The binder covered a surface of the molybdopterin synthase catalytic subunit from Botrimarina where helices, loops and a strand met, with a hydrophobic centre bordered by charged side chains. The structures and binding effects described here are model predictions, not experimental findings.

Target sequence: MSDSAISVQLVTGPIGPSRPLLACDAGAVLLFEGIVRPTENGEPLDALDYEAYEPLTTRELQRLANRTLTDFGLIAMRVEHSVGCVAAGQVSFRLIVAAAHRAEAIGAIDRFINQMKQSIPLWKMPVYRLSND

Starting sequence of the 72-residue minibinder: QSFEEAMRERFDKIISSNGSKREKIKEFNKLLAKMYEYILEAEEKGDDEELEELEEMLRSMVREFKEIMGLR

Structure prediction before any mutation:
């Protein structure tokens, strides 16, 4: 059931505690977390509200993960992205990759994140702090 | 008018409209839904060439929309 090399999940709200990515024969396992910062465009930020268009957003993330795993020869990938409201300080994105060596894992993470931000139909909308605070 | 031309025309109207960022995203998602209908049809027919063309068009339009709207 869970023996797929790739797992992609949209999570309502902030992403919870990580669980290990178990990958036989991995020499490197790298984790990247996107954390909502307390500012956006120079303004105080309460949260980011992420809007997806399902099932297309998941389909496109799955396609990107498949291409990344293949192009970099990865052993496994886990992609989690928030939808809905994620407060400043909480995790909105988690990417774990397993590879034989660190070079392909590092490259894969960098390229995946750049391509996700460019072409995945997932919309980041700031929720700014009201000035009366 | 080809499907690509129709989708480009709708995209341009969304960009040039007077709507808010959220309203433009809503309209763009409707455009994506239409492209997705065609993607599913191409996939069911096994038309791999059409499928690749449609998926590239979708990715290209999402990229362009995010750049224009500052949504990356």
């Amino acid at each position: 059931m869970s023996d797929s090399a790739i797992s992609v999940q949209l999570v309502t709200g902030p992403i919870g505690p990580s669980r290990p990515l178990l990958a036989c024969d991995a020499g490197a396992v790298l984790l990247f977390e996107g954390i909502v910062r307390p500012t956006e465009n120079g303004e105080p930020l309460d949260a980011l509200d992420y809007e997806a268009y399902e099932p297309l957003t998941t389909r496109e993330l799955q396609r990107l993960a498949n291409r990344t795993l293949t192009d970099f020869g990865l052993i496994a990938m886990r992609v989690e992205h928030s939808v809905g409201c994620v407060a400043a300080g909480q995790v909105s994105f988690r990417l774990i990759v397993a590879a034989a060596h660190r070079a392909e894992a590092i490259g894969a993470i960098d390229r995946f994140i750049n391509q996700m931000k460019q072409s995945i139909p997932l919309w980041k909308m700031p929720v700014y702090r009201l000035s009366n605070d | 008018q080809s499907f690509e031309e129709a989708m480009r025309e709708r995209f341009d109207k969304i960009i040039s409209s007077n709507g808010s960022k959220r309203e433009k995203i809503k309209e763009f998602n409707k455009l994506l839904a239409k492209m997705y209908e065609y993607i599913l049809e191409a996939e069911e027919k096994g038309d791999d060439e059409e499928l690749e063309e449609l998926e590239e068009m979708l990715r290209s339009m999402v990229r362009e929309f995010k750049e224009i709207m500052g949504l990356r």

The binder's second and third helices formed the interface. Its Ile25, Phe28 and Phe65 lay against the target's Trp123, its Leu32 and Leu58 against Leu56, and its Val62 against Ser119 and Pro121. Its Lys66 hydrogen-bonded to the target backbone at Lys117, Ile120 and Leu122. Every substitution below was made in the binder, on the running best, which began as this design.

## Variant 1: position 39

I39W brought a large predicted loss. The binder's Ile39, on the second helix, had only grazed the target's Arg59, whereas tryptophan rested against it. Aromatic rings often pair well with arginine, so this added contact did not explain the result.

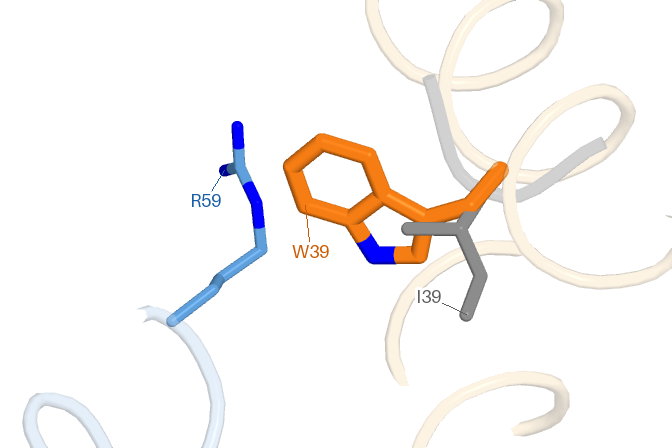
I39W beside the target's Arg59, with the old side chain gray, the new one orange and target residues blue. The close-ups each come from a single predicted structure, whose polar contacts are dashed; the text follows the consensus of the predictions, so the two can differ.

## Variant 2: positions 21, 32, 43 and 55

K21A/L32K/E43Q/E55L was predicted to be severely damaging, and the binder could not be placed reliably. It put a charge where Leu32 had met the target's Leu56, shortened a side chain touching Met125, and removed the glutamates paired with the target's Arg59. Any of these could have contributed.

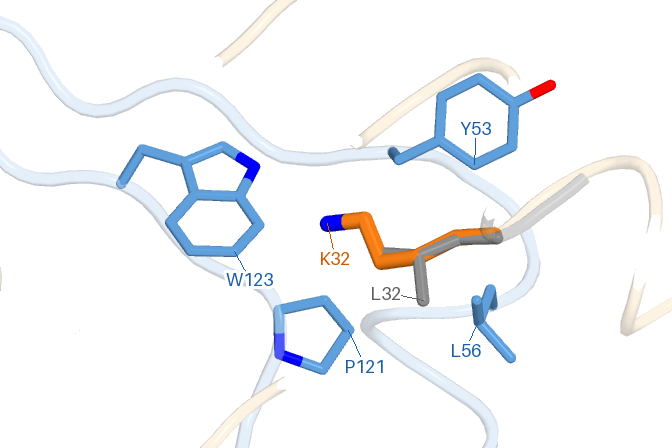
L32K laid onto the earlier pose, with the target's Tyr53, Leu56, Pro121 and Trp123.

## Variant 3: positions 55 and 62

E55F/V62E came out behind in the prediction. On the binder's third helix, Phe55 touched the target's Arg63 but gave up the salt bridge to its Arg59. Glu62 lost valine's contact with the target's Pro121 and sat near its Glu60, where like charges may have repelled.

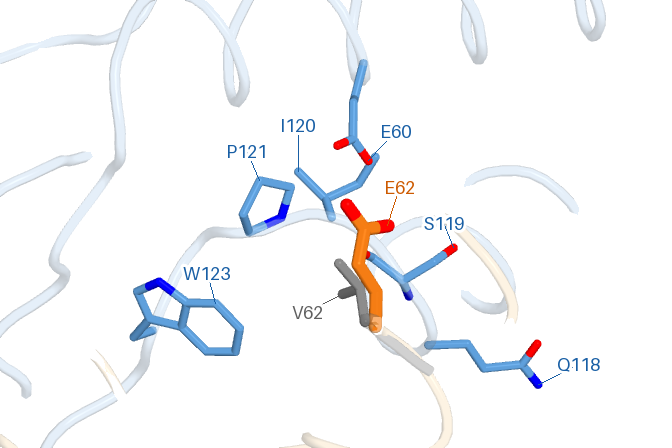
V62E with the target's Glu60, Ser119 and Pro121.

## Variant 4: position 32

L32V alone caused a large predicted loss. The shorter side chain touched the target's Tyr53 instead of Leu56, and the binder's Asn29 lost its packing against Tyr53. This suggested that the position needed leucine's reach as well as its hydrophobicity.

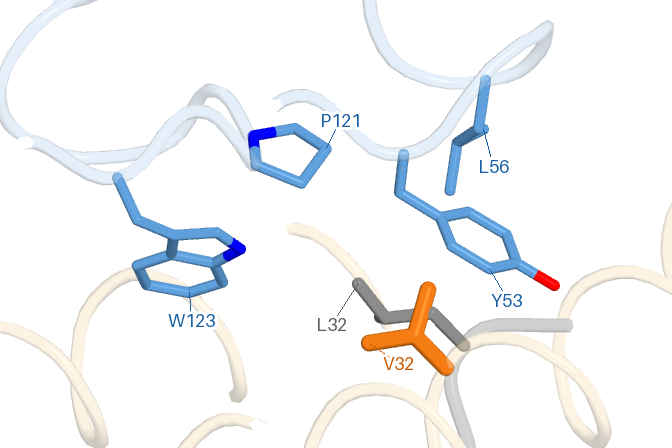
L32V among the target's Tyr53, Leu56, Pro121 and Trp123.

## Variant 5: positions 39 and 62

I39S/V62I was predicted to be damaging. The binder's Ser39, like the isoleucine before it, scarcely reached the target's Arg59, and Ile62 kept valine's partners, Ser119 and Pro121. These contacts offered no clear cause.

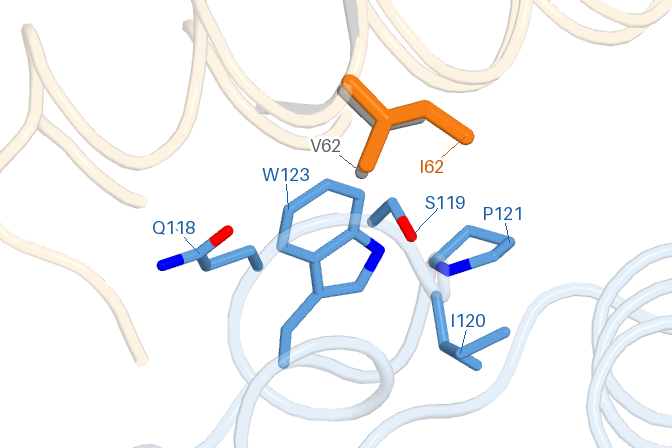
V62I with the target's Ser119, Pro121 and Trp123.

## Variant 6: positions 29, 55, 66 and 72

N29E/E55Q/K66P/R72G fell far behind in the prediction and had no dependable binding arrangement. Proline could not supply Lys66's hydrogen bonds to the target backbone, and it tends to disrupt helices. The variant also altered the binder's Asn29, hydrogen-bonded to the target's Trp123, and neutralized its Glu55, so no single cause could be assigned.

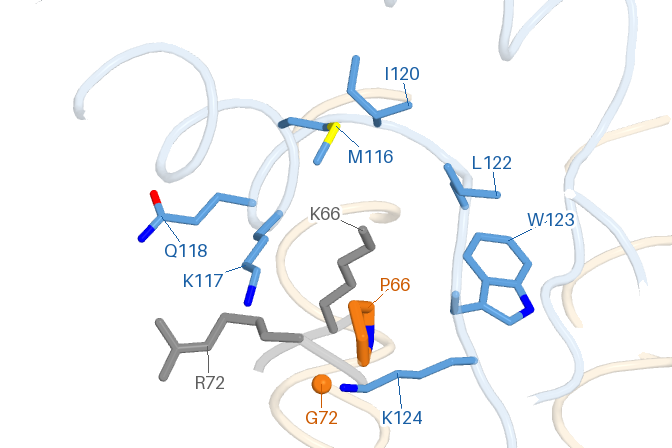
K66P and R72G near the target's Lys117, Ile120, Leu122 and Lys124.

## Variant 7: position 58

With L58Y, the predicted loss was large. Leucine, on the binder's third helix, had touched the target's Leu56 and Glu60, but tyrosine kept only Glu60. The binder's Val62 also left Pro121, and its Lys66 lost the bond to Leu122, as though a poor fit here had loosened the helix further along.

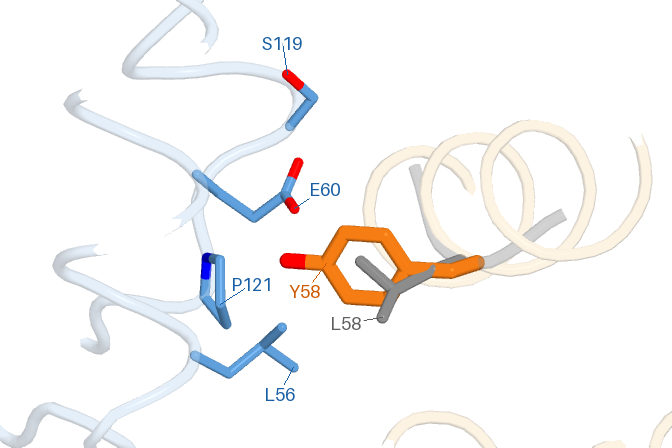
L58Y with the target's Leu56, Glu60, Ser119 and Pro121.

## Variant 8: position 72

R72L was predicted to be advantageous and became the running best. The binder's terminal arginine had hovered by the target's Lys117, Gln118 and Lys124. Leucine settled against Gln118, and the binder's Arg63 gained a backbone-to-backbone hydrogen bond with that residue. Both the closer packing and the removal of positive charge near lysines may have helped.

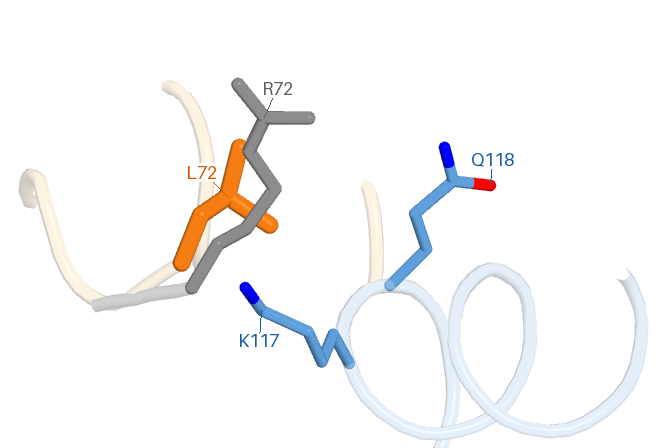
R72L beside the target's Lys117 and Gln118.

## Variant 9: positions 33 and 66

A33W/K66N produced a predicted loss. The binder's Trp33 extended alanine's contact with the target's Tyr53 to Pro55 and Leu56, but the shorter Asn66 made none of lysine's hydrogen bonds to the backbone. The binder shifted, and its Tyr36 left the target's Pro55 and Arg59. Either the added bulk or the lost anchor could have moved it.

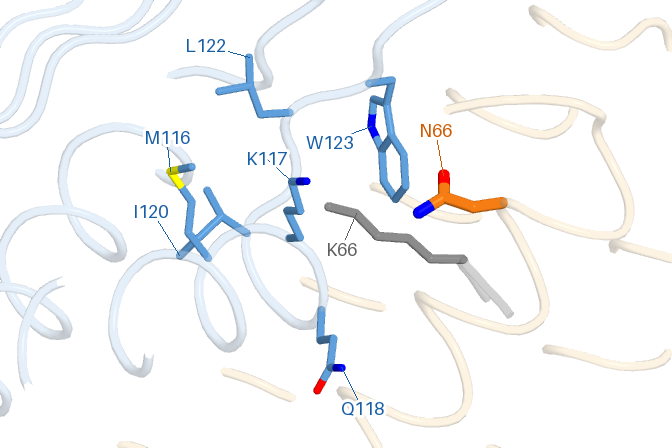
K66N with the target's Lys117, Ile120, Leu122 and Trp123.

## Variant 10: positions 36 and 59

Y36F/R59Y came out ahead in the prediction and was carried forward. The binder's Phe36 kept tyrosine's contacts with the target's Pro55, Leu56 and Arg59. The binder's own Arg59 had lain near the like-charged Arg67 of the target, whereas Tyr59 hydrogen-bonded to Arg67 and Glu60 while still touching Ser119. Exchanging repulsion for hydrogen bonds was a plausible benefit, although neither substitution was tested alone.

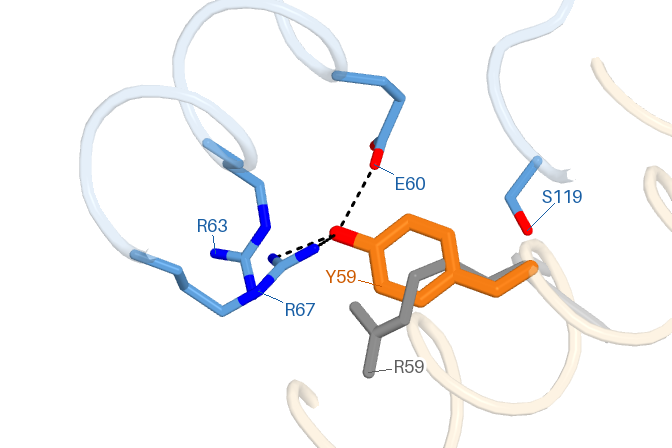
R59Y among the target's Glu60, Arg63, Arg67 and Ser119.

## Variant 11: positions 28, 55, 58 and 62

F28W/E55L/L58P/V62D was predicted to be highly damaging, leaving the binder's placement uncertain. It enlarged a side chain facing the target's Trp123, removed an acid paired with its arginines, put proline into the binder's third helix and set a charge where valine had met Pro121. Their separate effects could not be resolved.

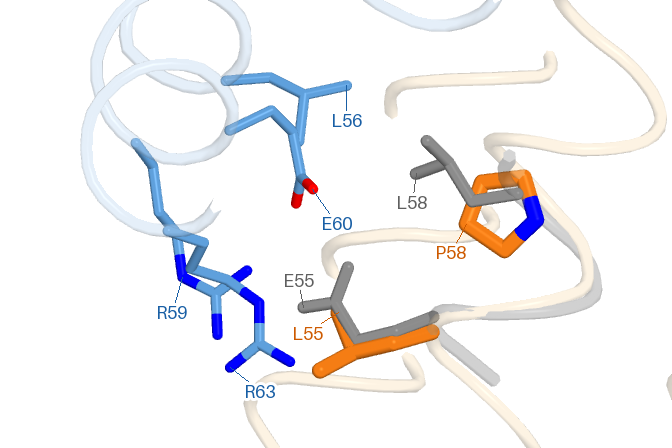
E55L and L58P laid onto the earlier pose, with the target's Leu56, Arg59, Glu60 and Arg63.

## Variant 12: positions 36, 55, 59 and 63

For F36W/E55W/Y59A/R63Q the prediction was a loss. The binder's Trp36 and Gln63 kept their predecessors' contacts. Its Trp55 spread over the target's Leu56, Arg59, Glu60 and Arg63 but could form no salt bridges, and its Ala59 lost the hydrogen bonds to Glu60 and Arg67. Broader packing apparently did not make up for the polar interactions.

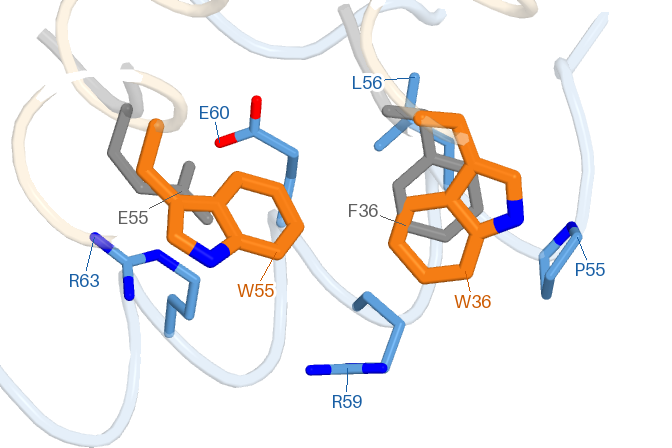
E55W and F36W with the target's Pro55, Leu56, Arg59, Glu60 and Arg63.

## Variant 13: positions 58 and 62

L58Q/V62I led to a large predicted loss. The binder's Ile62 still met the target's Ser119 and Pro121, but polar Gln58 hardly reached Leu56 or Glu60. Next to it, the binder's Tyr59 lost its hydrogen bond to Glu60 and its packing against Arg67.

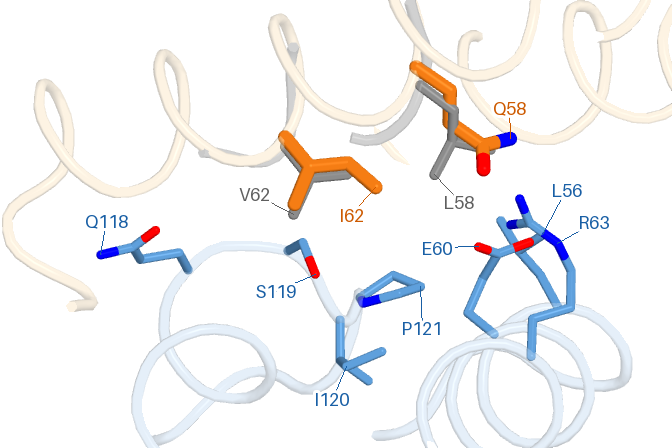
V62I and L58Q with the target's Leu56, Glu60, Ser119 and Pro121.

## Variant 14: positions 58 and 61

L58Q/M61L finished far behind in the prediction. The binder's position 61 had no lasting target contact with either side chain. Gln58 again drew away from the target's Leu56, and Val62 lost Pro121, making position 58 the likelier cause.

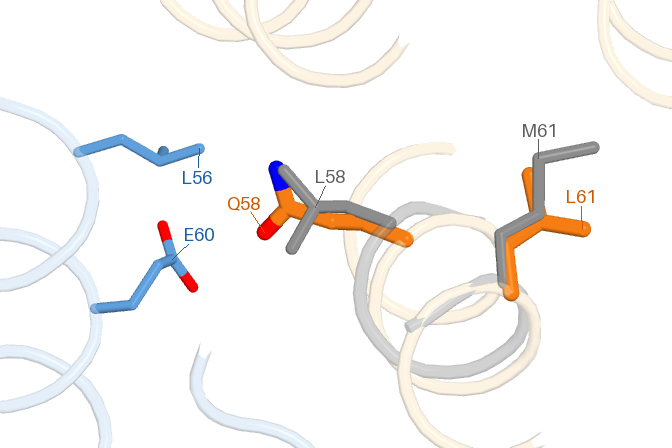
L58Q and M61L with the target's Leu56 and Glu60.

## Variant 15: positions 52 and 62

E52A/V62I was predicted to be damaging. Alanine removed the salt bridge between the binder's Glu52 and the target's Arg63, while Ile62 kept the same partners as valine. The bridge may have mattered, but this pair could not establish that.

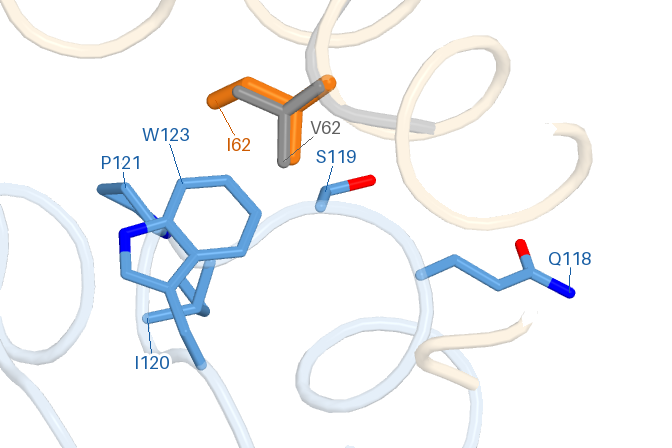
V62I near the target's Gln118, Ser119 and Pro121.

## Variant 16: position 62

V62I by itself came out behind in the prediction. Contact with the target's Ser119 and Pro121 persisted, but the binder's Lys66 lost its hydrogen bond to Leu122. The site seemed closely sized for valine, and the extra carbon may have contributed to the earlier losses involving V62I.

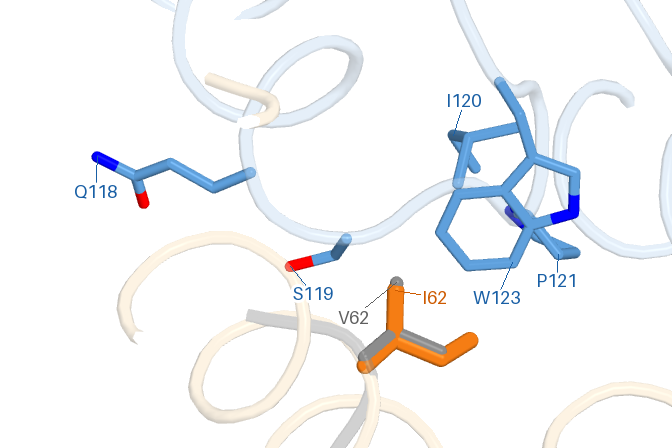
V62I with the target's Ser119, Ile120, Pro121 and Trp123.

## Variant 17: positions 51, 63, 66 and 72

L51F/R63K/K66E/L72S gave a predicted loss. The binder's Phe51 and Ser72 only brushed the target, and its Lys63 lost hold of Gln118. Glu66, unable to donate hydrogen bonds to backbone carbonyls as lysine could, kept only its contact with the target's Trp123. The binder shifted, as it had in the variant containing K66N, which pointed to Lys66 as an anchor without proving it.

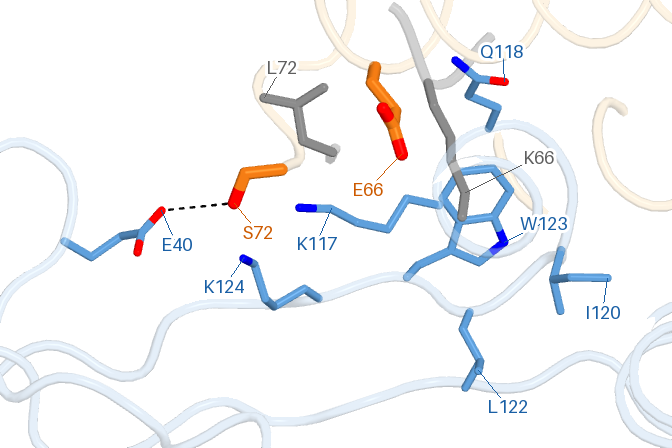
K66E and L72S near the target's Glu40, Lys117, Leu122, Trp123 and Lys124.

## Variant 18: position 58

L58Q alone was predicted to be strongly damaging. Glutamine hydrogen-bonded to the target's Glu60 but abandoned Leu56, and the binder's Tyr59 lost its own bond to Glu60. This substitution was enough to account for the large losses in both pairs containing it. As with tyrosine, the missing hydrophobic fit against Leu56 was the likely reason.

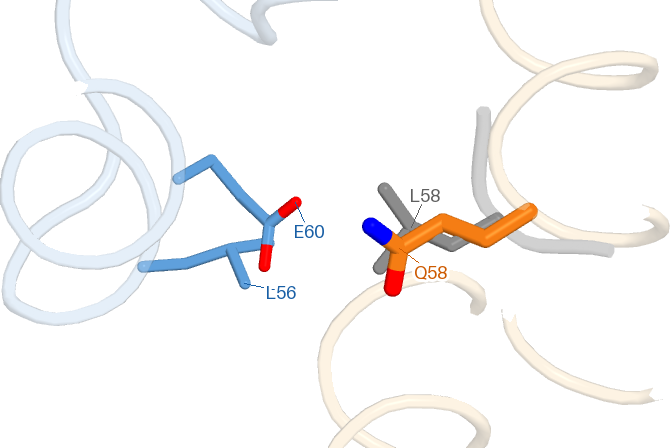
L58Q beside the target's Leu56 and Glu60.

## Variant 19: positions 21, 28, 33 and 63

K21Q/F28M/A33G/R63Q yielded a predicted gain and became the running best. The binder's Gln21 and Gly33 eased away from the target's Met125 and Tyr53 respectively, while Met28 stayed against Trp123 and Gln63 preserved the contacts with Gln118. The binder's Arg22 gained a salt bridge to Asp49, its Asn29 gained a hydrogen bond to Glu51, and its Leu32 moved from Leu56 to Trp123. Smaller side chains may have let the second helix settle differently, but no one substitution could be credited.

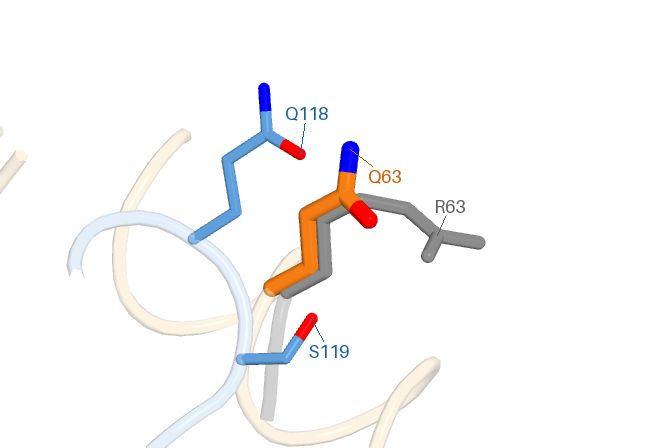
R63Q with the target's Gln118 and Ser119.

## What the target favored

The best design carried K21Q/F28M/A33G/Y36F/R59Y/R63Q/R72L. It came out far ahead of the start in the prediction, and its interface was modelled with confidence.

Final sequence: QSFEEAMRERFDKIISSNGSQREKIKEMNKLLGKMFEYILEAEEKGDDEELEELEEMLYSMVQEFKEIMGLL

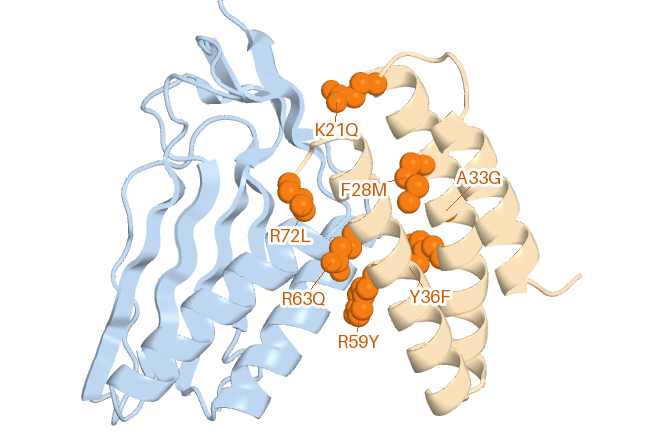
The final complex, with the target pale blue, the binder pale orange and side chains that differ from the start as orange spheres.

The predictions favored a closely fitted hydrophobic centre. The binder's Ile25, Met28, Leu32, Val62 and Phe65 gathered around the target's Trp123, while its Phe36 and Leu58 covered Leu56. Single substitutions gave the firmest evidence, supporting leucine at binder positions 32, 58 and 72 and valine at 62.

Around that centre, the favored design offered complementary polar groups, though the evidence came from combined changes. The binder's Lys66 bonded to the target backbone, its Asn29 to Glu51 and Trp123, and its Tyr59 to Glu60 and Arg67. Its Glu43, Glu52 and Glu55 paired with the target's Arg59 or Arg63, and its Arg22 with Asp49.

The predictions argued against shortening the binder's Leu32, enlarging Val62, putting a polar or aromatic residue at 58, or placing tryptophan at 39. Every variant that replaced Glu55 or Lys66 also fell behind, so both appeared worth keeping, along with helices free of new prolines.